The starting design was an 84-residue helical minibinder, modelled with its first and third helices against a lysozyme inhibitor LprI-like N-terminal domain-containing protein from Oscillatoriales. All structures and binding outcomes described here were computed predictions rather than measurements.

Target sequence: MFNKLTVISLGLILAAFGTSSLTFNSFAAPVTQISQTIECREDGSMIEMKKCAQDKYSKIDRQLNQTYQTLMAKLDDNQRKQRLISAQRSWIQFRDKSCSYEASEALGGSLEGLLLTNCLTRVTDQRTSELKEYVSRLNER

Starting binder sequence: QARDRAIEQGLIRGYLRFRRALARLSKTSPITEEMIEAFEEKGRRQIEEARGRLGPGSVQFAYELLDDRVATMRRVAERQRAAA

Predicted structure:
């Protein structure tokens, strides 16, 4: 049974940024969105620093998606494509659970969301680097 | 920019150390209002002593973290009373 929540995994992320959907869906974790009128300031108040963290995660998520699509497009073997898809799905589950645990150091406090977003950015950047290496190996052929 | 991120990370790490220390203390001692008030006063003095080295946003952030620490101590004290 697909319900109105099926759109949520795709549309919530895209609707939060107000952009037209591209051919790819974001793998982004659902995080609290901060108003576009709030300025990112690295030396600012808590909400301004949370805005910086949100902006950085959005950028890193886009880089992951771009790298994944580049890698997928370069694969010409369906078995290898399926193994990459399966690995990415497992990685998403690991990312969400691992970062939820890490952020729990501030459970119920005002920093919990910031710790979560910072963790998501870090692990997503690491995964992007792994995928870039896979692309590089294909280019060496 | 690396300097600003280092200050932010230091404040976050200090906050997390506080939460761990509070969890340990609360296992063996009641968290009293006198302790909370003394902690808040000391924190306020430390922030004011550092004000000249911090930008206004970092001072605001430090006060926001102090308020959260005080609120956390009060929640722990309330839980201790409810369990008594």
């Amino acid at each position: 049974m697909f319900n109105k929540l099926t759109v949520i995994s795709l549309g919530l992320i895209l609707a939060a940024f107000g952009t037209s959907s591209l051919t790819f869906n974001s793998f982004a974790a659902p995080v609290t969105q901060i108003s576009q009128t709030i300025e990112c300031r690295e030396d600012g108040s808590m909400i301004e620093m949370k805005k910086c963290a949100q902006d950085k995660y959005s950028k890193i998520d886009r880089q992951l998606n771009q790298t994944y699509q580049t890698l997928m497009a370069k694969l010409d073997d369906n078995q290898r494509k399926q193994r990459l898809i399966s690995a990415q799905r497992s990685w998403i589950q690991f990312r969400d659970k691992s970062c939820s645990y890490e952020a729990s150091e501030a459970l119920g406090g005002s920093l919990e969301g910031l710790l979560l977003t910072n963790c998501l950015t870090r692990v997503t950047d690491q995964r992007t680097s792994e995928l870039k290496e896979y692309v590089s190996r294909l280019n060496e052929r | 920019q690396a300097r600003d991120r280092a200050i932010e990370q230091g404040l976050i790490r200090g906050y997390l150390r506080f939460r761990r220390a509070l969890a340990r203390l609360s296992k063996t001692s009641p968290i009293t209002e006198e302790m909370i008030e003394a902690f808040e006063e000391k924190g306020r003095r430390q922030i004011e002593e550092a004000r000249g080295r911090l930008g206004p946003g970092s001072v605001q952030f430090a006060y926001e973290l102090l308020d959260d620490r005080v609120a956390t101590m009060r929640r722990v004290a309330e839980r201790q009373r409810a369990a008594a």

On binder helix 1, Glu8 rested on target Met49, Ile12 and Tyr15 on target Leu111, and Leu16 on target Glu105 and Leu115. Binder Arg19 hydrogen-bonded to the target backbone, while binder Asp4 lay near target Asp43. On helix 3, Ser58 and Glu64 bonded to the backbone of target Asp43 and Met46, respectively, and Gln60 touched target Ser45. Binder Phe61 spanned target Met46, Met49 and Leu111, sharing that leucine with binder Leu65.

Each mutant was compared with the parent sequence, meaning the best design up to that point. All changes were made in the binder.

## Mutant 1

The first mutant combined p.Ile12Phe, p.Gly57Tyr and p.Leu65Ile. Ile12 and Leu65 had rested on target Leu111, while Gly57 grazed the target loop from Asp43 to Ser45. Per the model, binding moved downward relative to the starting design. No reliable pose emerged. The added rings may have crowded the interface, but the three effects could not be separated.

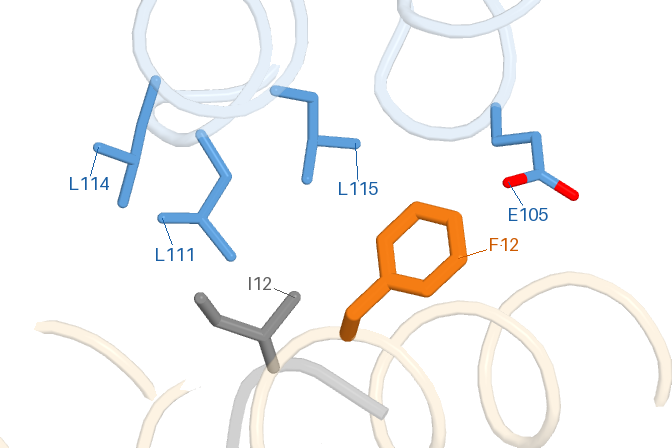
The p.Ile12Phe change overlaid on the parent pose, with the old side chain gray, the new one orange, and target Glu105, Leu111, Leu114 and Leu115 blue. These views use one predicted model apiece and draw its polar contacts as dashes; a bond that most other predictions lack is treated as absent in the text.

## Mutant 2

Next came p.Phe61Ile, p.Asp68Asn and p.Arg75Val. Phe61 had contacted target Met46, Met49 and Leu111, whereas Asp68 and Arg75 only brushed the target loop from Gly108 to Ser110. Predicted binding after these changes was weaker, and the binder's placement was uncertain. Isoleucine perhaps could not span the nonpolar patch as the ring had, although the other changes may have contributed.

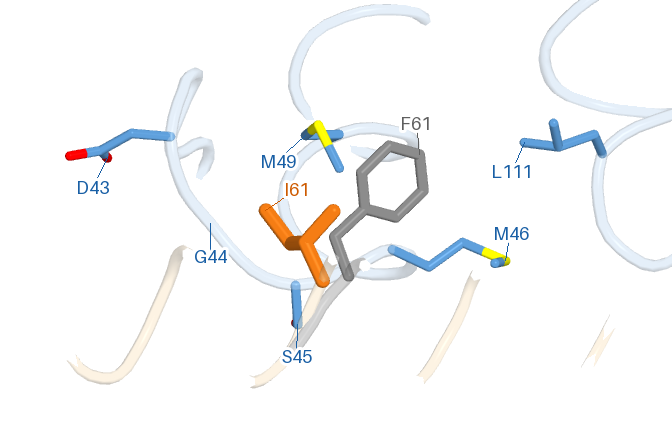
The p.Phe61Ile change on the parent pose, near target Met46, Met49 and Leu111.

## Mutant 3

The change p.Gln1Ser replaced an N-terminal residue that had no consistent contact with the target. In this variant, interaction was predicted to be favoured. The binder repositioned: Ser1 lightly touched target Glu42, binder Arg5 settled against that same glutamate, and binder Phe61 reached target Ser45. The benefit probably owed more to this adjustment than to the serine's own faint contact. This mutant became the parent sequence.

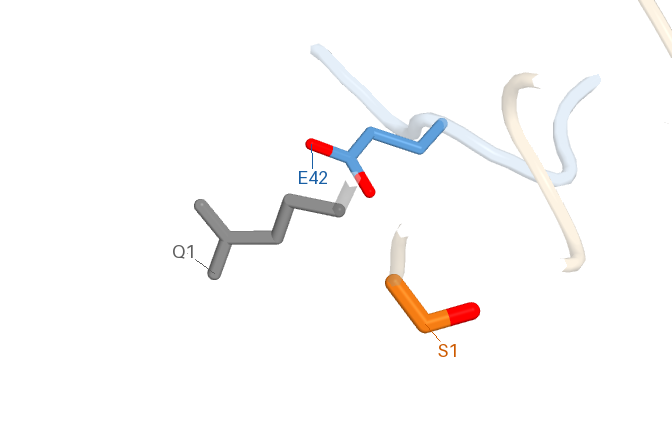
The p.Gln1Ser change beside target Glu42.

## Mutant 4

This mutant carried p.Ser1Tyr, p.Asp4His and p.Gly57Asn. Ser1 had brushed target Glu42, Asp4 had lain against the similarly charged target Asp43, and Gly57 had skimmed the same loop. Modelled binding fell sharply, leaving no dependable pose. Any relief of charge repulsion may have been outweighed by placing three larger side chains beside the loop.

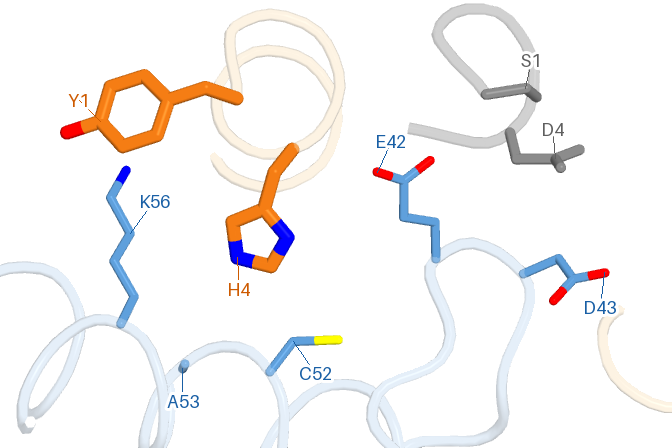
The p.Asp4His and p.Ser1Tyr changes on the parent pose, near target Glu42 and Asp43.

## Mutant 5

The single change p.Ser58Asn altered a helix 3 residue whose backbone hydrogen-bonded to that of target Asp43. Predicted binding was much weaker, and the complex could not be modelled with confidence. A backbone bond does not require serine, so the side chain presumably mattered through local fit or conformation.

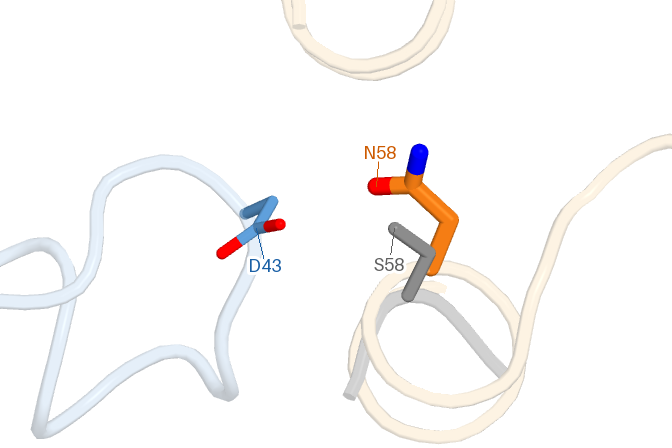
The p.Ser58Asn change beside target Asp43.

## Mutant 6

Here p.Arg19Asp accompanied p.Gly57Leu and p.Phe61Val. Arg19 had bonded to the backbone of target Glu105 and Leu107, Gly57 had skirted target Gly44 and its neighbours, and Phe61 had covered the nonpolar patch. Interaction was predicted to be strongly disfavoured, with no trustworthy pose. Aspartate cannot replace arginine as a donor to backbone carbonyls, valine covers less surface than phenylalanine, and leucine needs more room than glycine. Any of these could have been responsible.

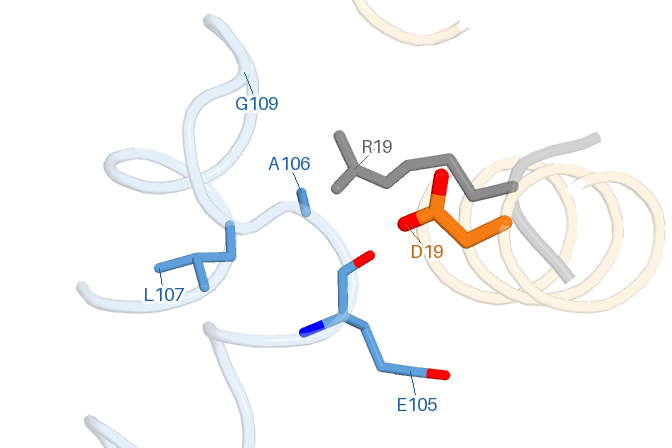
The p.Arg19Asp change on the parent pose, near target Glu105, Ala106 and Leu107.

## Mutant 7

The changes p.Gly57Ile, p.Gln60Arg and p.Leu65Phe all lay on helix 3. Gly57 had been close to target Ser45, Gln60 had leaned on it, and Leu65 had met target Leu111. According to the model, binding dropped far below that of the parent sequence. New contacts could not be assigned, but every replacement added bulk, suggesting that the helix no longer fitted against the target.

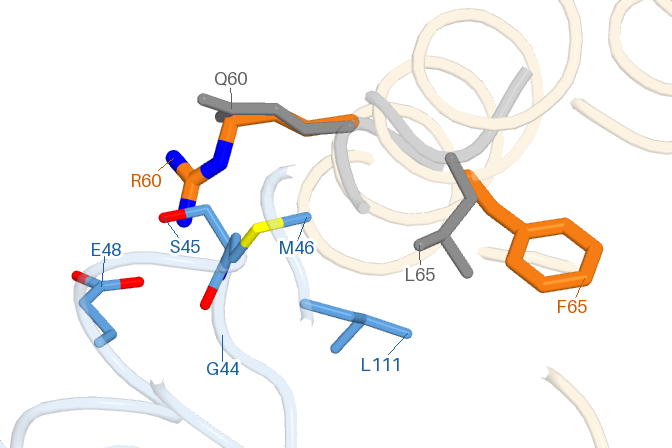
The p.Leu65Phe and p.Gln60Arg changes on the parent pose, near target Ser45, Met46 and Leu111.

## Mutant 8

In the binder loop before helix 3, p.Gly55Thr replaced a glycine with no lasting target contact. Predicted binding was about the same. In a shifted pose, Thr55 lay against target Asp43 and hydrogen-bonded to its backbone. These added contacts brought no evident advantage, and the parent sequence was kept.

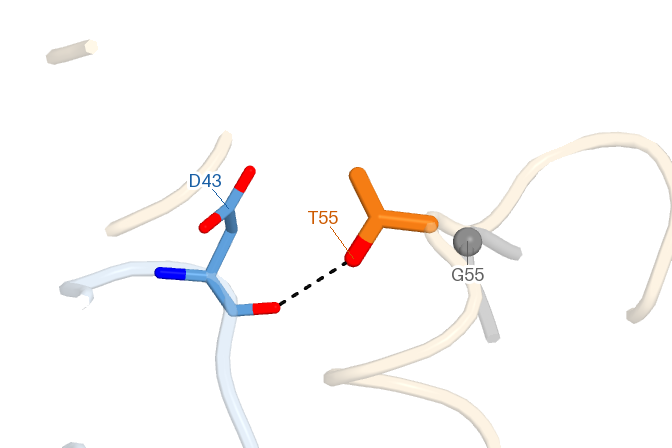
The p.Gly55Thr change beside target Asp43.

## Mutant 9

This mutant joined p.Gly52Lys, p.Ser58Asp and p.Phe61Leu. Gly52, on helix 2, had no regular target partner. Ser58 had bonded to target Asp43, and Phe61 had touched target Ser45, Met46, Met49 and Leu111. Computed binding was far weaker, and no convincing arrangement was found. An extra negative charge near the acidic target loop and the loss of the aromatic ring were both plausible causes.

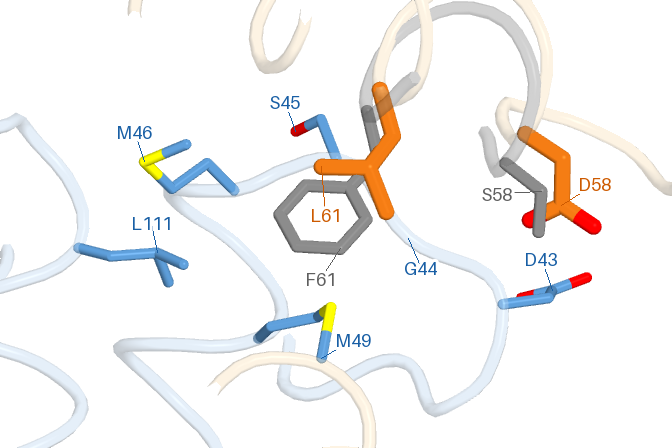
The p.Phe61Leu and p.Ser58Asp changes on the parent pose, near target Asp43, Met46, Met49 and Leu111.

## Mutant 10

The change p.Glu64Tyr replaced the helix 3 glutamate that lay against target Met46 and bonded to its backbone. Under this variant, interaction was expected to be heavily disfavoured. The pose was unresolved. A carboxylate is a good acceptor for a backbone NH group, and the bulky tyrosine probably could not reproduce that geometry.

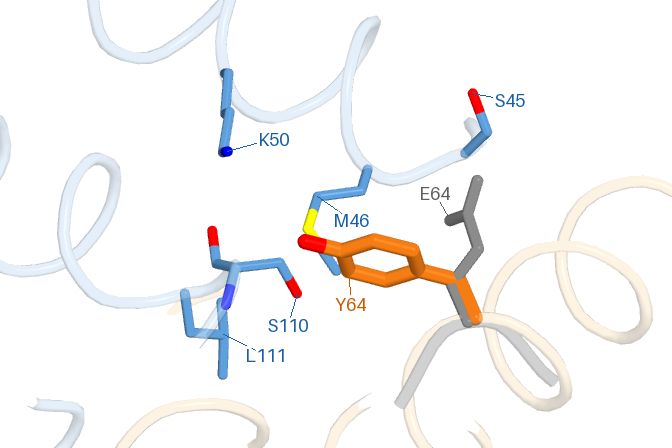
The p.Glu64Tyr change on the parent pose, near target Ser45, Met46 and Lys50.

## Mutant 11

Here p.Ser58Asp was tested alone, at the residue that shared a backbone hydrogen bond with target Asp43. Per the model, binding moved steeply downward, again without a reliable pose, so this change was damaging even without its companions from mutant 9. Charge repulsion may have contributed, but neutral asparagine had also fared badly, pointing to their shared short, branched shape.

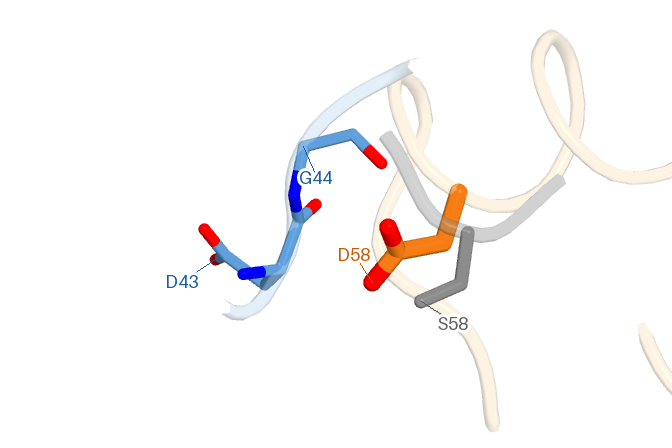
The p.Ser58Asp change on the parent pose, near target Asp43 and Gly44.

## Mutant 12

The changes p.Ser1Asp, p.Glu8Arg and p.Ile12Met came together. Ser1 had grazed target Glu42, while Glu8 and Ile12 had rested on target Met49 and Leu111, respectively. Predicted binding was essentially unchanged. Arg8 bonded to the backbone of target Glu42, Asp43 and Gly44, Met12 still met target Leu111, and Asp1 had no stable partner. As the pose shifted, binder Leu65 reached target Met46, but the binder lost its Ser58 backbone bond and the Arg5 and Phe61 contacts gained in mutant 3. Gains and losses may have cancelled, and the parent sequence was retained.

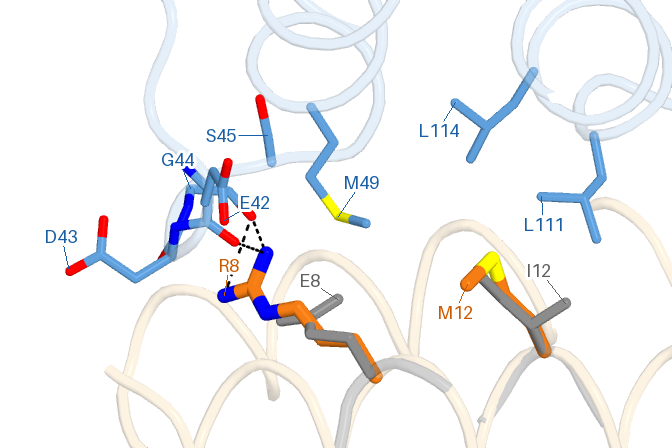
The p.Glu8Arg and p.Ile12Met changes near target Glu42, Asp43, Met49 and Leu111, with the parent overlaid on the new pose.

## Mutant 13

On helix 1, p.Ile12Tyr replaced an isoleucine that contacted target Leu111. Interaction was predicted to be strongly disfavoured, and the binder could not be placed securely. Together with the phenylalanine and methionine results, both obtained alongside other changes, this suggested a site that accommodated aliphatic chains more readily than rigid rings.

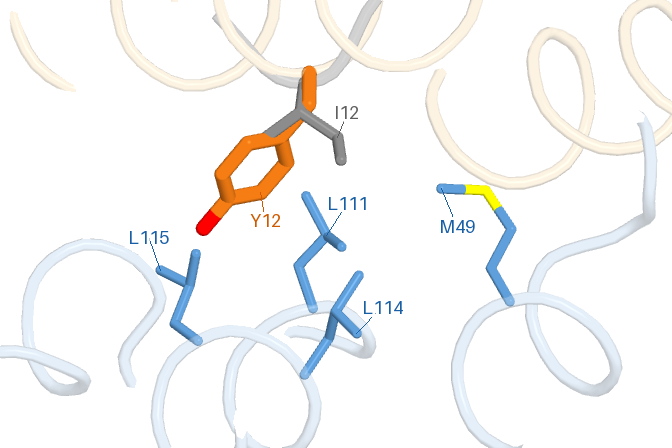
The p.Ile12Tyr change on the parent pose, near target Met49, Leu111, Leu114 and Leu115.

## Mutant 14

The change p.Glu8Asp removed one methylene from the side chain resting on target Met49. Modelled binding declined greatly, and no firm contacts could be read. The shorter chain may have held its charge in an awkward place between that methionine and the acidic target loop.

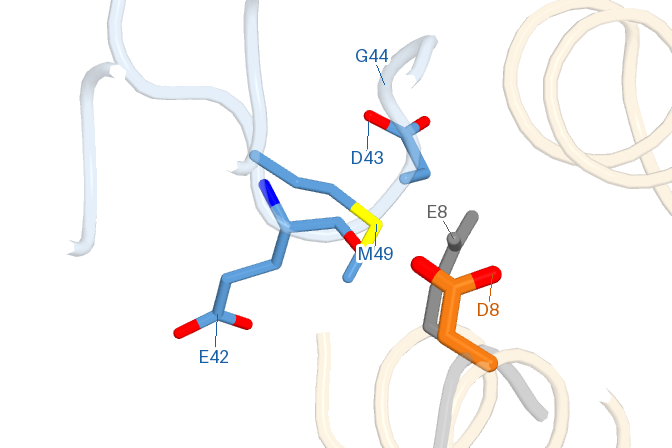
The p.Glu8Asp change on the parent pose, near target Glu42, Asp43 and Met49.

## Mutant 15

This mutant combined p.Asp4Ser, p.Glu8Ala and p.Gly55Thr. Asp4 had abutted target Asp43, Glu8 had touched target Met49, and Gly55 had lacked a steady partner. Predicted binding after these changes was stronger. In an adjusted pose, Ser4 met target Glu42 and Asp43, Ala8 kept the methionine contact, and Thr55 bonded to the backbone of target Asp43. Binder Arg75 also gained a bond to the backbone of target Gly108.

Since p.Gly55Thr alone had made little difference, removing two negative charges near the acidic loop was a likely explanation, although the changes may have cooperated. All three were carried into the new parent sequence.

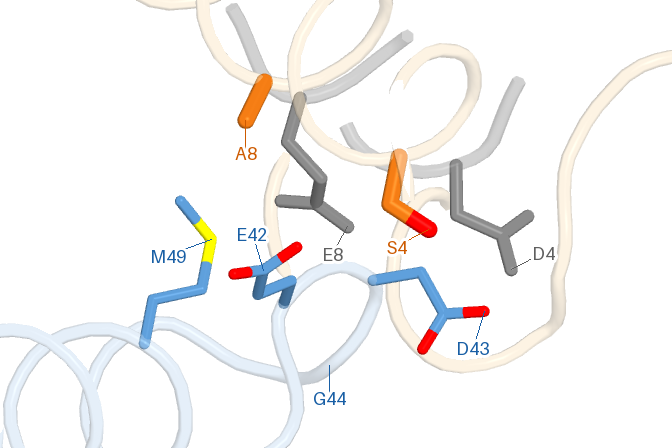
The p.Glu8Ala and p.Asp4Ser changes near target Glu42, Asp43 and Met49.

## Mutant 16

The change p.Leu16Gly removed a helix 1 side chain that lay against target Glu105. In this variant, interaction was computed to be greatly disfavoured, with no credible pose. Glycine offers little packing surface and tends to destabilize helices, and either property could account for the result.

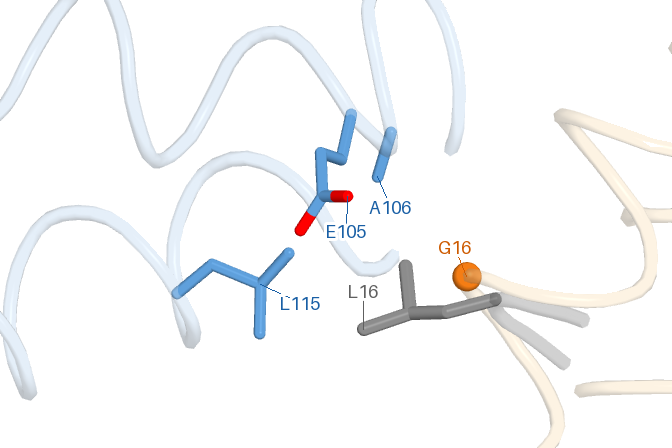
The p.Leu16Gly change on the parent pose, near target Glu105, Ala106 and Leu115.

## Mutant 17

Next were p.Arg19Tyr, p.Ala23Ser and p.Ser58Asn. Arg19 had bonded to the backbone of target Glu105 and Leu107, and Ser58 to that of target Asp43, while Ala23 had no persistent contact. Per the model, binding fell a long way. In the altered pose, Tyr19 bonded to the backbone of target Ala106, Ser23 remained unengaged, and Asn58 only brushed target Asp43.

Binder Ser4 and Asp68 gained hydrogen bonds, but binder Ser1 and Thr55 lost theirs, and binder Leu16 left target Glu105. Given mutant 5, the asparagine was a likely contributor, and the tyrosine's own effect remained unknown.

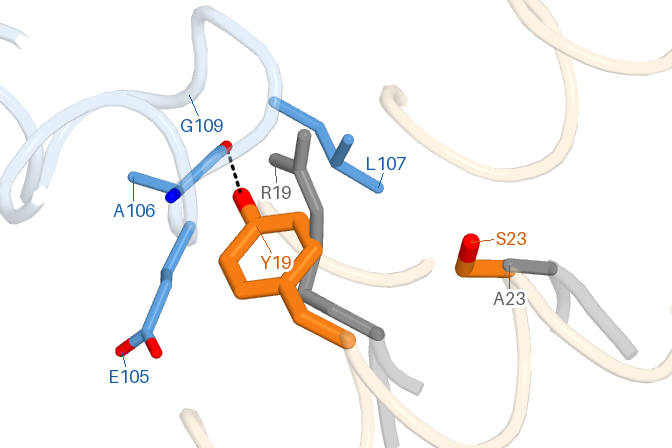
The p.Arg19Tyr and p.Ala23Ser changes near target Glu105, Ala106 and Leu107.

## Mutant 18

The change p.Ser58Gln again altered the binder's backbone partner for target Asp43. Predicted binding was stronger. Gln58 preserved the bond and also packed against that aspartate, while binder Gly57 gained a backbone-to-backbone bond with target Ser45. Glutamine is longer and better suited to helices than asparagine or aspartate, which may have let it add contact without disturbing the backbone pairing. This mutant became the parent sequence.

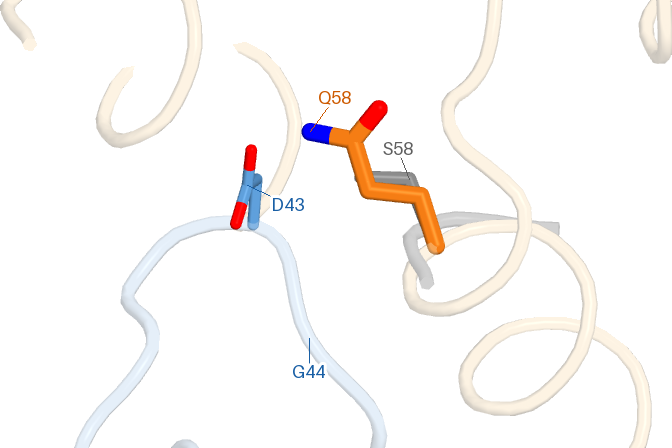
The p.Ser58Gln change beside target Asp43 and Gly44.

## Mutant 19

The change p.Glu64Phe replaced the glutamate that touched target Met46 and bonded to its backbone. Interaction was predicted to be strongly disfavoured, and no dependable complex emerged. The phenylalanine side chain cannot form that hydrogen bond. As with tyrosine, the loss of the carboxylate, the bulk of the ring, or both probably explained the outcome.

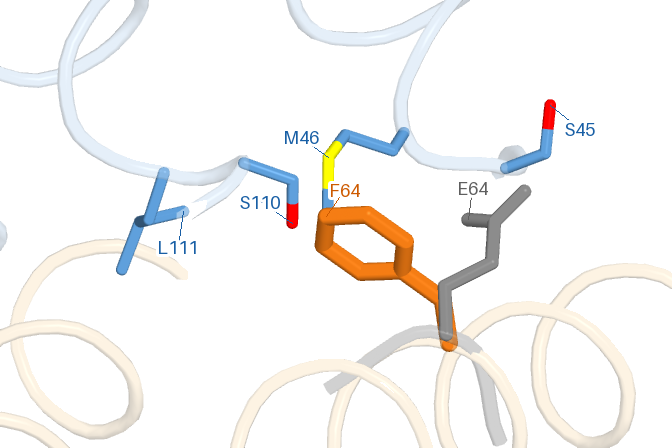
The p.Glu64Phe change on the parent pose, near target Ser45, Met46, Ser110 and Leu111.

The best design overall was mutant 18, which carried p.Gln1Ser, p.Asp4Ser, p.Glu8Ala, p.Gly55Thr and p.Ser58Gln. Its interface was modelled with confidence, and its predicted binding was far stronger than that of the starting design.

Final binder sequence: SARSRAIAQGLIRGYLRFRRALARLSKTSPITEEMIEAFEEKGRRQIEEARGRLTPGQVQFAYELLDDRVATMRRVAERQRAAA

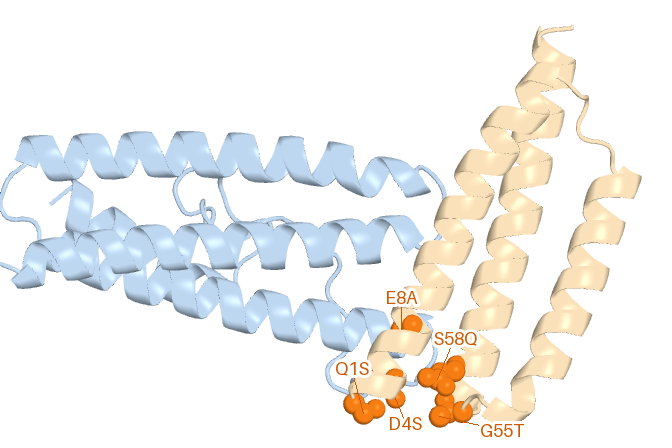
The final complex, with the target pale blue, the binder pale orange, and side chains that differ from the start as orange spheres.

The predictions favoured a binder that covered the nonpolar patch of target Met46, Met49 and Leu111 and hydrogen-bonded to the backbone on either side. Binder Phe61 spanned the patch, supported by Ile12, Tyr15 and Leu65, with Leu16 packing nearby. An aliphatic chain at binder position 12, leucine at 16 and glutamate at 64 were preferred over the single replacements tried. The case for keeping binder Arg19, Gly57, Phe61 and Leu65 was less direct, because every mutant that replaced them ranked lower but also carried other changes.

Along the acidic target loop containing Glu42 and Asp43, the predictions favoured uncharged binder residues: small ones at positions 1, 4 and 8, and glutamine at 58, with threonine accepted at 55. They argued against aromatic rings at 12 and 64, glycine at 16, aspartate at 8 or 58, and asparagine at 58. New hydrogen bonds alone did not ensure stronger predicted binding, so each had to be weighed against its effect on the rest of the interface.